Side-chain changes in a nanobody designed against Streptomyces RibD

Target, the riboflavin biosynthesis protein RibD (possibly one domain of it): MGYIASGISMSLDGFVTGPGPTRERPLGARGGALRRWLDEPMATGDRVLLAGMRARTGAVVMGRNGYAPYEGGTAGPLGPTPCVVLTHTPPKPDEVGAPEVFTFVTGGIGEALERAGELAGGKDVVLHGASPVQQALRAGLVDELCVSLTPVILGSGTRLFDNLEGVHVQLERLQVVMSPGVTHLRFLVSR

Starting nanobody, numbered sequentially along the chain: QVQLQESGGGLVQAGSSLRLACAATGSDFIIRAMGWYRQAPGKQRGMVAIIKFNGSTSYADSVKGRFTISRDNAKNTVYLQMNSLKPEDTATYYCHARVYLLGSPDFQVNAYWGQGTQVTVSS

The site took in the target's N-terminal loop around Tyr3, an acidic patch of Asp124, Asp143 and Glu144, and strands bearing Leu174 and Leu188, with a helix to one side. The nanobody met it with Arg32 in CDR1; Lys52, Phe53 and Asn54 in CDR2; and Tyr100, Asp106, Phe107 and Val109 in CDR3. All structures and changes in binding came from prediction, with nothing measured at the bench. Each variant was made from the running best and compared with it.

I50W/Y100R was predicted to destabilize the complex severely, leaving no reliable pose. The binder's Tyr100 had rested against the target's Tyr3, Leu174 and Leu188 and hydrogen-bonded to Glu144, while Ile50 in CDR2 only grazed Met1. Arginine might pair with the glutamate but would be a poor match for the leucines. The bulky tryptophan could also have been responsible.

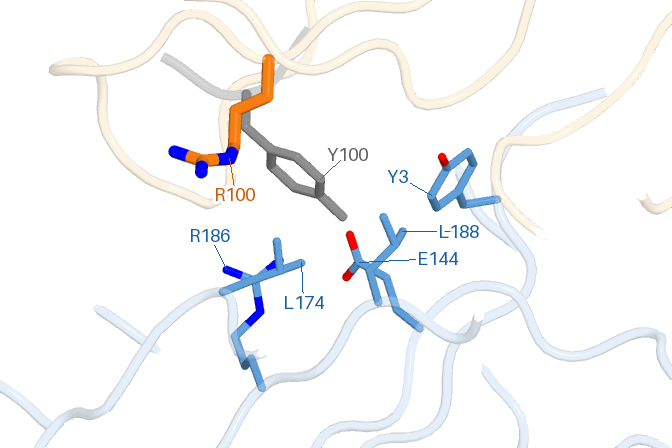
Y100R beside the target's Tyr3, Glu144, Leu174 and Leu188, with the old side chain gray, the new one orange and target residues blue. Dashes in these pictures mark polar contacts in a single prediction; a bond that most other predictions lack is treated as absent in the text.

I50M/R98H gave a better predicted binder and became the running best. The binder's flexible Met50 settled against the target's Met1, which isoleucine had hardly reached. In CDR3, His98 brushed Met1, whereas Arg98 had brushed Gly122. Elsewhere, binder Asn54 gained contact with target Val189, and binder Asp106 reached Gly52 but lost its salt bridge to Arg186. Closer nonpolar contact at Met1 may have helped, though neither change was tested alone.

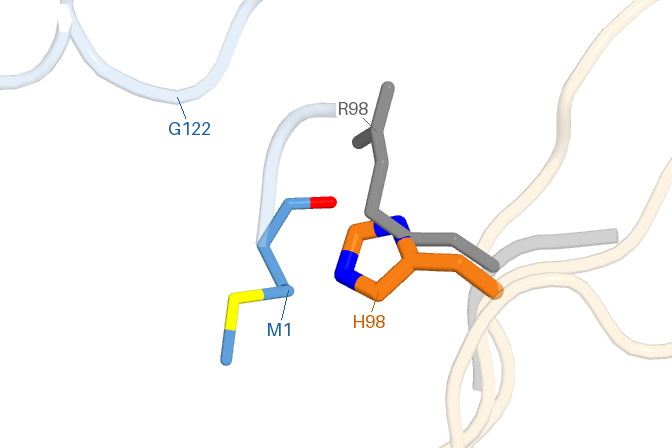
R98H with the target's Met1 and Gly122.

F53S/N54S was a much poorer predicted binder and could not be placed with confidence. The binder's Phe53 had covered the target's Glu172, Leu188, Val189 and Ser190, and Asn54 had hydrogen-bonded to Asp143 and the backbone at Val142 and Arg191. Shrinking both neighbours at once probably removed too much of CDR2's contact surface.

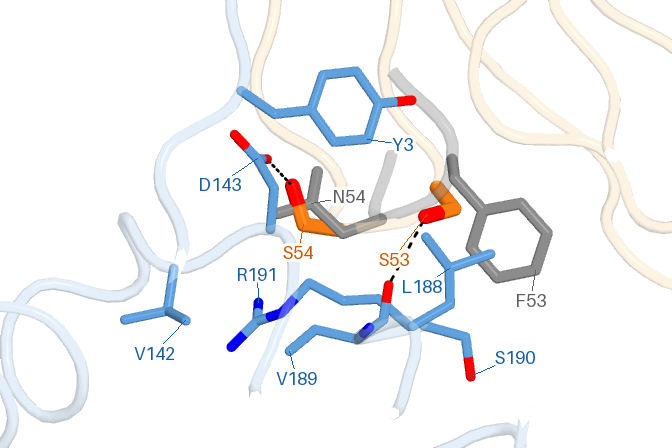
F53S and N54S near the target's Val142, Asp143 and Leu188 through Arg191.

With R32P/L102A, the complex was predicted to be greatly destabilized, and no dependable model emerged. The binder's Arg32 had formed a salt bridge with the target's Asp124, lain against Tyr3 and hydrogen-bonded to it through the backbone. Proline has neither the charge nor a backbone NH. Leu102 in CDR3 had only skimmed the target's Leu174, making position 32 the likelier cause.

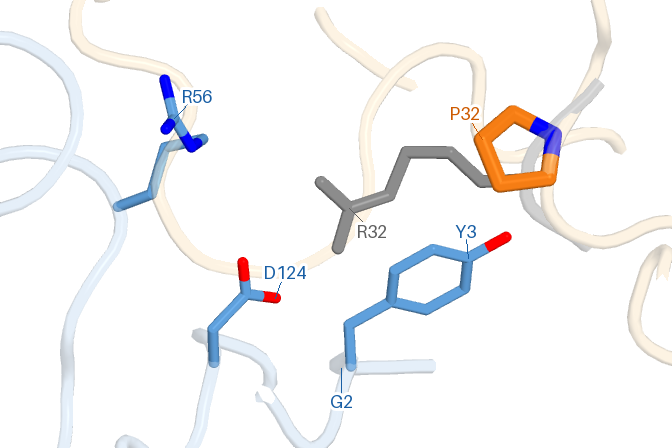
R32P laid onto the earlier design's pose, with the target's Tyr3, Arg56 and Asp124.

R32I/F107I also came out a far poorer predicted binder, with no trustworthy pose. Isoleucine at binder position 32 kept some nonpolar bulk but could not pair with the target's Asp124. The second change removed the ring that binder Phe107 had laid against Leu174 and Gln175, so the two effects could not be separated.

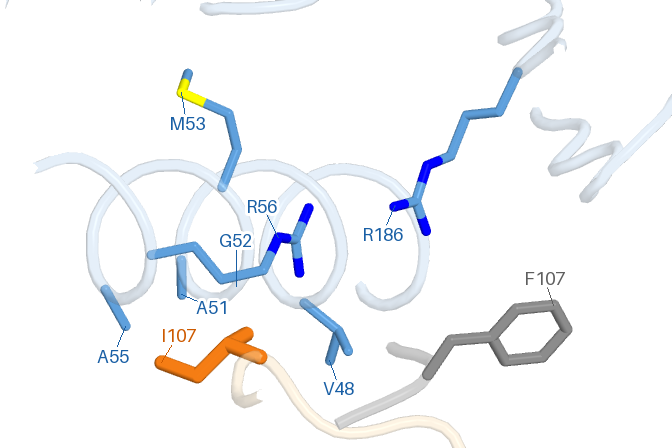
F107I laid onto the earlier design's pose, near the target's Val48, Gly52, Arg56 and Arg186.

F53S/F107V was predicted to destabilize the complex sharply, and its placement was uncertain. It took away both the binder ring beside the target's Leu188 and the one beside Leu174. Phe53 had now been lost in two heavily weakened variants, which suggested that it mattered, although each carried another change.

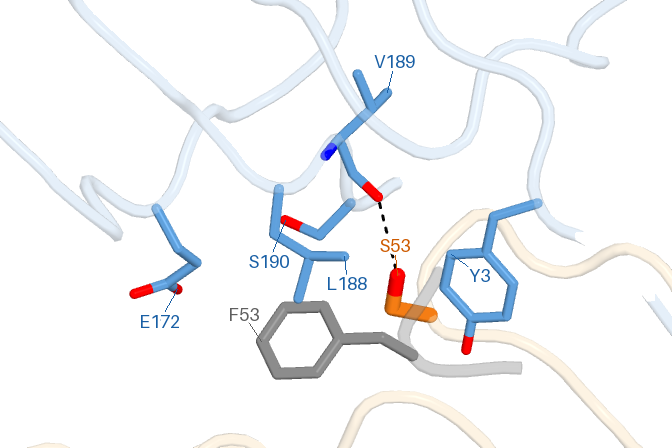
F53S with the target's Glu172, Leu188, Val189 and Ser190.

A33M/F107S left predicted binding about the same, and the running best was retained. In CDR1, Met33 lay along the target's Met1, Gly2 and Tyr3, where alanine had made only glancing contact with Tyr3. Binder Ser107 still met Leu174 but not Gln175, and binder Asn54 lost its contacts with Val142, Val189 and Arg191. Gains and losses may have cancelled, but the model clearly did not require a ring at 107.

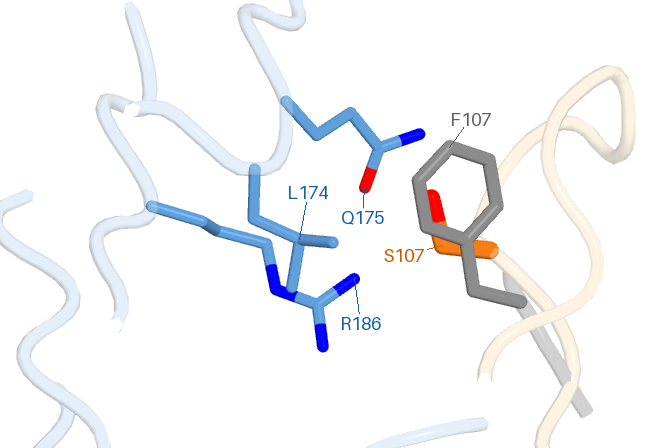
F107S with the target's Leu174, Gln175 and Arg186.

A33G/F107V was predicted to stabilize the complex and was carried forward. The binder's Gly33 made a backbone hydrogen bond to the target's Tyr3 as Arg32 lost its own, and Val107 preserved the contacts with Leu174 and Gln175. Binder Arg32 added a salt bridge to Glu144, His98 hydrogen-bonded to Tyr3, and Ile30 reached Leu188. Binder Tyr100 lost touch with Tyr3, and Asn54 lost its bond to Arg191. Glycine may have let CDR1 settle differently, though its share was not isolated. Valine's tolerance here pointed further to F53S as the problem in F53S/F107V.

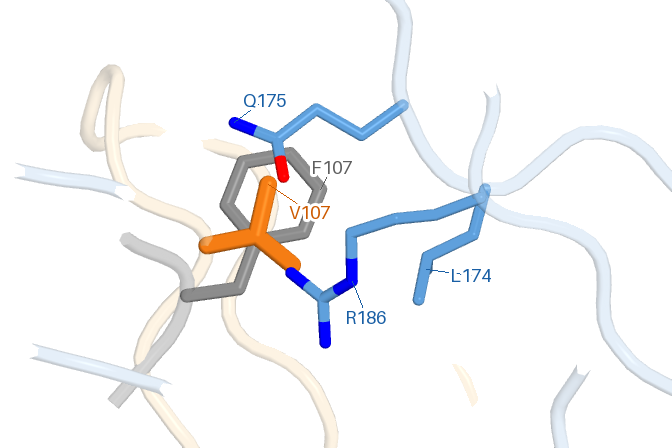
F107V with the target's Leu174, Gln175 and Arg186.

R32Y/Y100L yielded a much poorer predicted binder with no credible pose. The binder's Arg32 had been bridging the target's Asp124 and Glu144, and Tyr100 also hydrogen-bonded to Glu144. Tyrosine at 32 lacks the charge, and leucine at 100, though suited to Leu174 and Leu188, lacks the hydroxyl. The acidic patch was probably left short of partners.

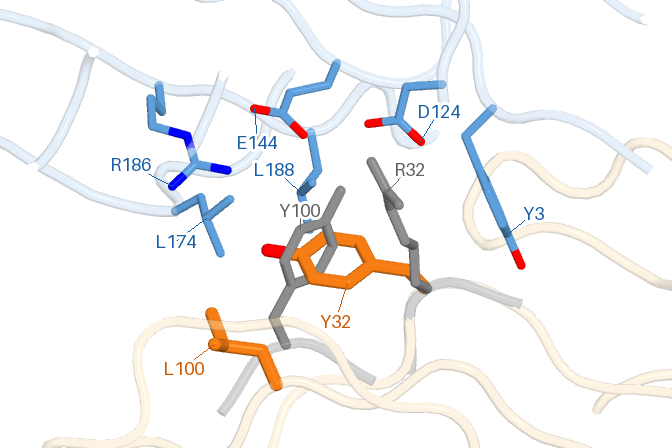
R32Y and Y100L laid onto the earlier design's pose, with the target's Tyr3, Asp124, Glu144, Leu174 and Leu188.

F53S/Q108E was predicted to destabilize the complex. The binder's Ser53 still touched the target's Leu188 and made hydrogen bonds to the backbone at Val189 and Arg191, but it no longer covered Glu172 or Ser190. Binder Ile30 shifted from Leu188 to Glu172. Position 108 in CDR3 had no lasting target contact before or after, so the likely explanation was that the new hydrogen bonds could not replace the ring's broad surface.

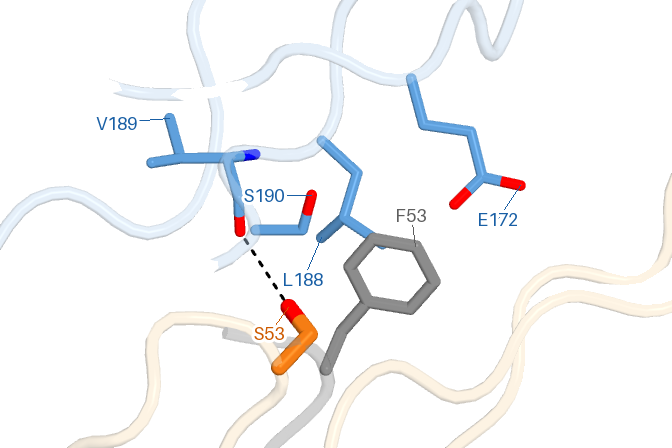
F53S with the target's Glu172, Leu188, Val189 and Ser190.

K52R/F53S likewise made a poorer predicted binder. The binder's Arg52 kept lysine's salt bridge to the target's Asp143, its contact with Tyr3 and its bond to the Gly2 backbone, and it now hydrogen-bonded to the Met1 backbone. Binder Ser53 and Ile30 behaved as in the previous variant, and Asn54 gained a backbone bond to Val189. With position 52 largely conserved, the missing ring again seemed the main cost.

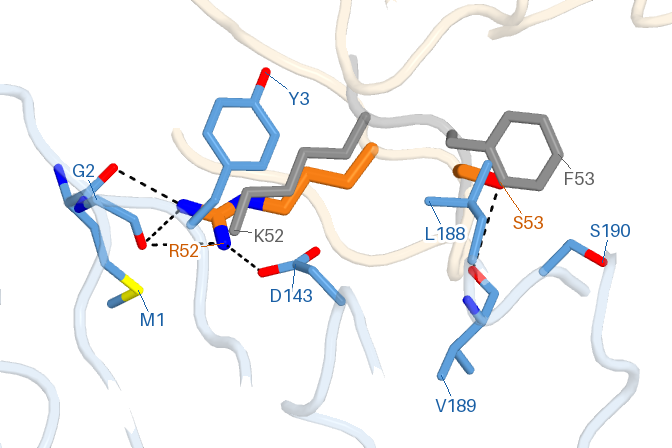
K52R and F53S with the target's Met1 through Tyr3, Asp143 and Leu188 through Ser190.

For R32V/D106N, the prediction was a strongly destabilized complex with no settled pose. The binder's Asp106 was by then only at the fringe of the target's Val48, Gln175 and Arg186, so it had little to lose. Valine at 32, short and uncharged, could replace neither salt bridge to Asp124 and Glu144 and was the more plausible cause.

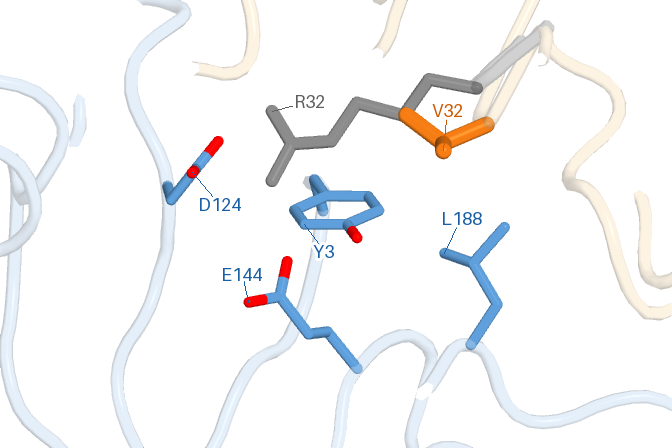
R32V with the target's Tyr3, Asp124, Glu144 and Leu188.

K52Y/F53Y was a far poorer predicted binder whose position could not be resolved. The binder's Lys52 had reached among the target's Met1, Gly2 and Tyr3 and paired with Asp143. Tyrosine removed that charge and may have crowded the space. At 53 the ring survived, but its added hydroxyl might have fitted badly near Leu188 and Val189.

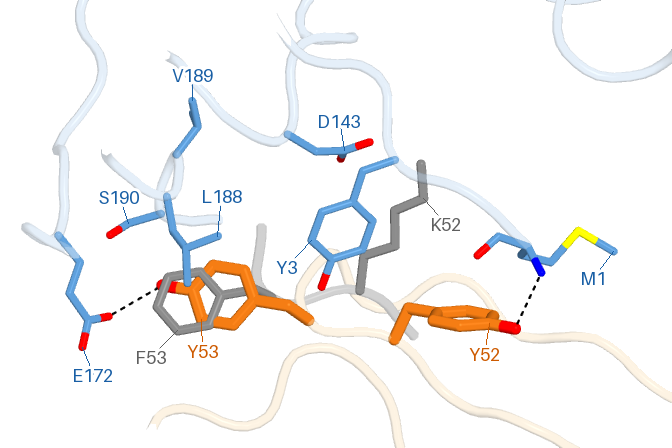
K52Y and F53Y with the target's Met1, Tyr3, Asp143, Glu172 and Leu188 through Ser190.

N54S/S56R was predicted to stabilize the complex and took over as the running best. The binder's Ser56 in CDR2 had made no stable contact, but arginine there lay against the target's Ile4, Leu141 and Asp143 and formed a salt bridge with Asp143. Binder Ser54 kept the hydrogen bond to Asp143, lost the one to Val142 and bonded backbone to backbone with Val189. Binder Lys52 withdrew from Met1 and Asp143, while Tyr100 sat closer against Glu144. Arginine's long chain and charged tip plausibly suited this mixed nonpolar and acidic spot, perhaps helped by the smaller residue at 54.

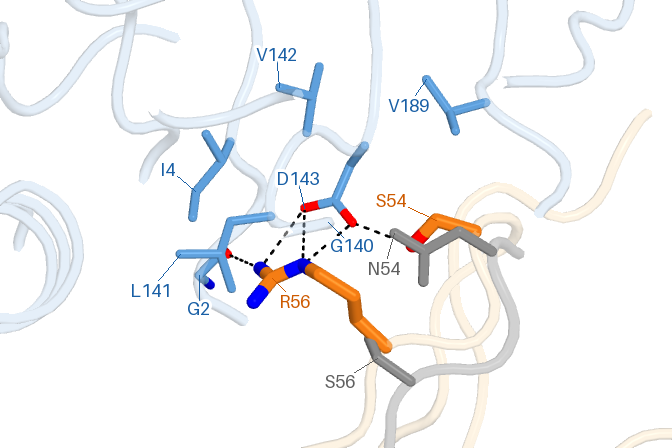
N54S and S56R with the target's Ile4, Leu141, Val142, Asp143 and Val189.

R32Y/P105R was predicted to destabilize the complex heavily, and no convincing pose was found. Pro105 in CDR3 had only marginal contact with the target's Gln175, though replacing it could have altered the loop. Binder Arg32 sat near a like charge, the target's own Arg56, yet any relief from removing it was apparently outweighed by the lost salt bridges to Asp124 and Glu144.

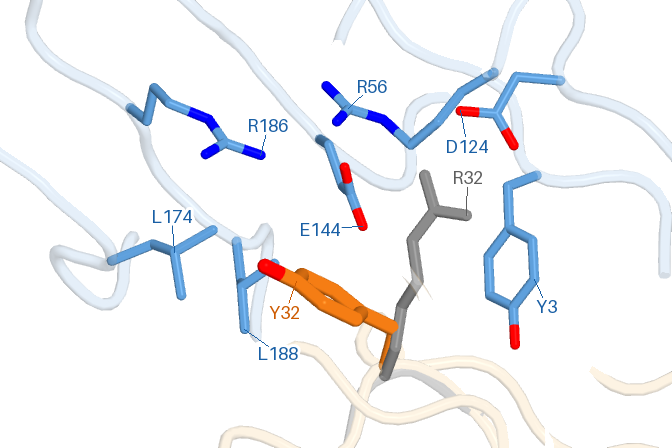
R32Y laid onto the earlier design's pose, with the target's Tyr3, Arg56, Asp124 and Glu144.

The best design overall carried A33G/I50M/N54S/S56R/R98H/F107V. It was a far better predicted binder than the starting nanobody, with a confidently modelled interface.

Final sequence: QVQLQESGGGLVQAGSSLRLACAATGSDFIIRGMGWYRQAPGKQRGMVAMIKFSGRTSYADSVKGRFTISRDNAKNTVYLQMNSLKPEDTATYYCHAHVYLLGSPDVQVNAYWGQGTQVTVSS

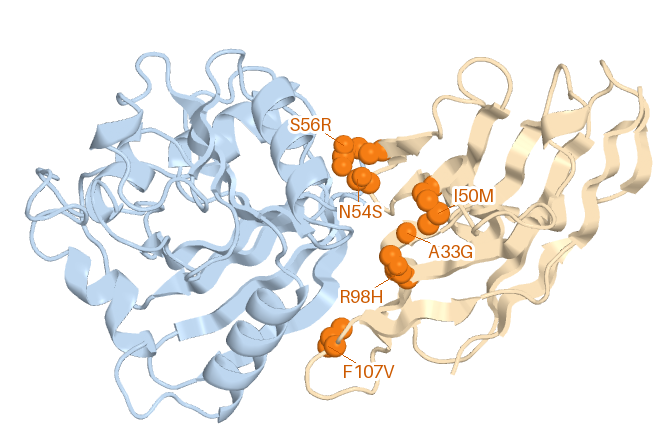
The final complex, with the target pale blue, the binder pale orange and side chains that differ from the start as orange spheres.

The predictions favored positive charge facing the target's acidic patch: binder Arg32 for Asp124 and Glu144, and binder Arg56 for Asp143, supported by a small hydrogen-bonding residue at 54. They favored aromatic rings over the target's leucines, with Phe53 at Leu188 and Tyr100 spanning Leu174 and Leu188 while bonding to Glu144. The target's Tyr3 was well served by binder Gly33, His98 and Lys52, and Met1 by Met50. At binder position 107, a modest side chain such as valine was enough.

The changes to avoid were uncharged residues at 32, serine at 53, loss of Tyr100 and, less certainly, tyrosine at 52 and 53 together. Because every variant combined two changes, these preferences were inferences, firmest for Arg32 and Phe53, where different pairings gave poorer predicted binders every time.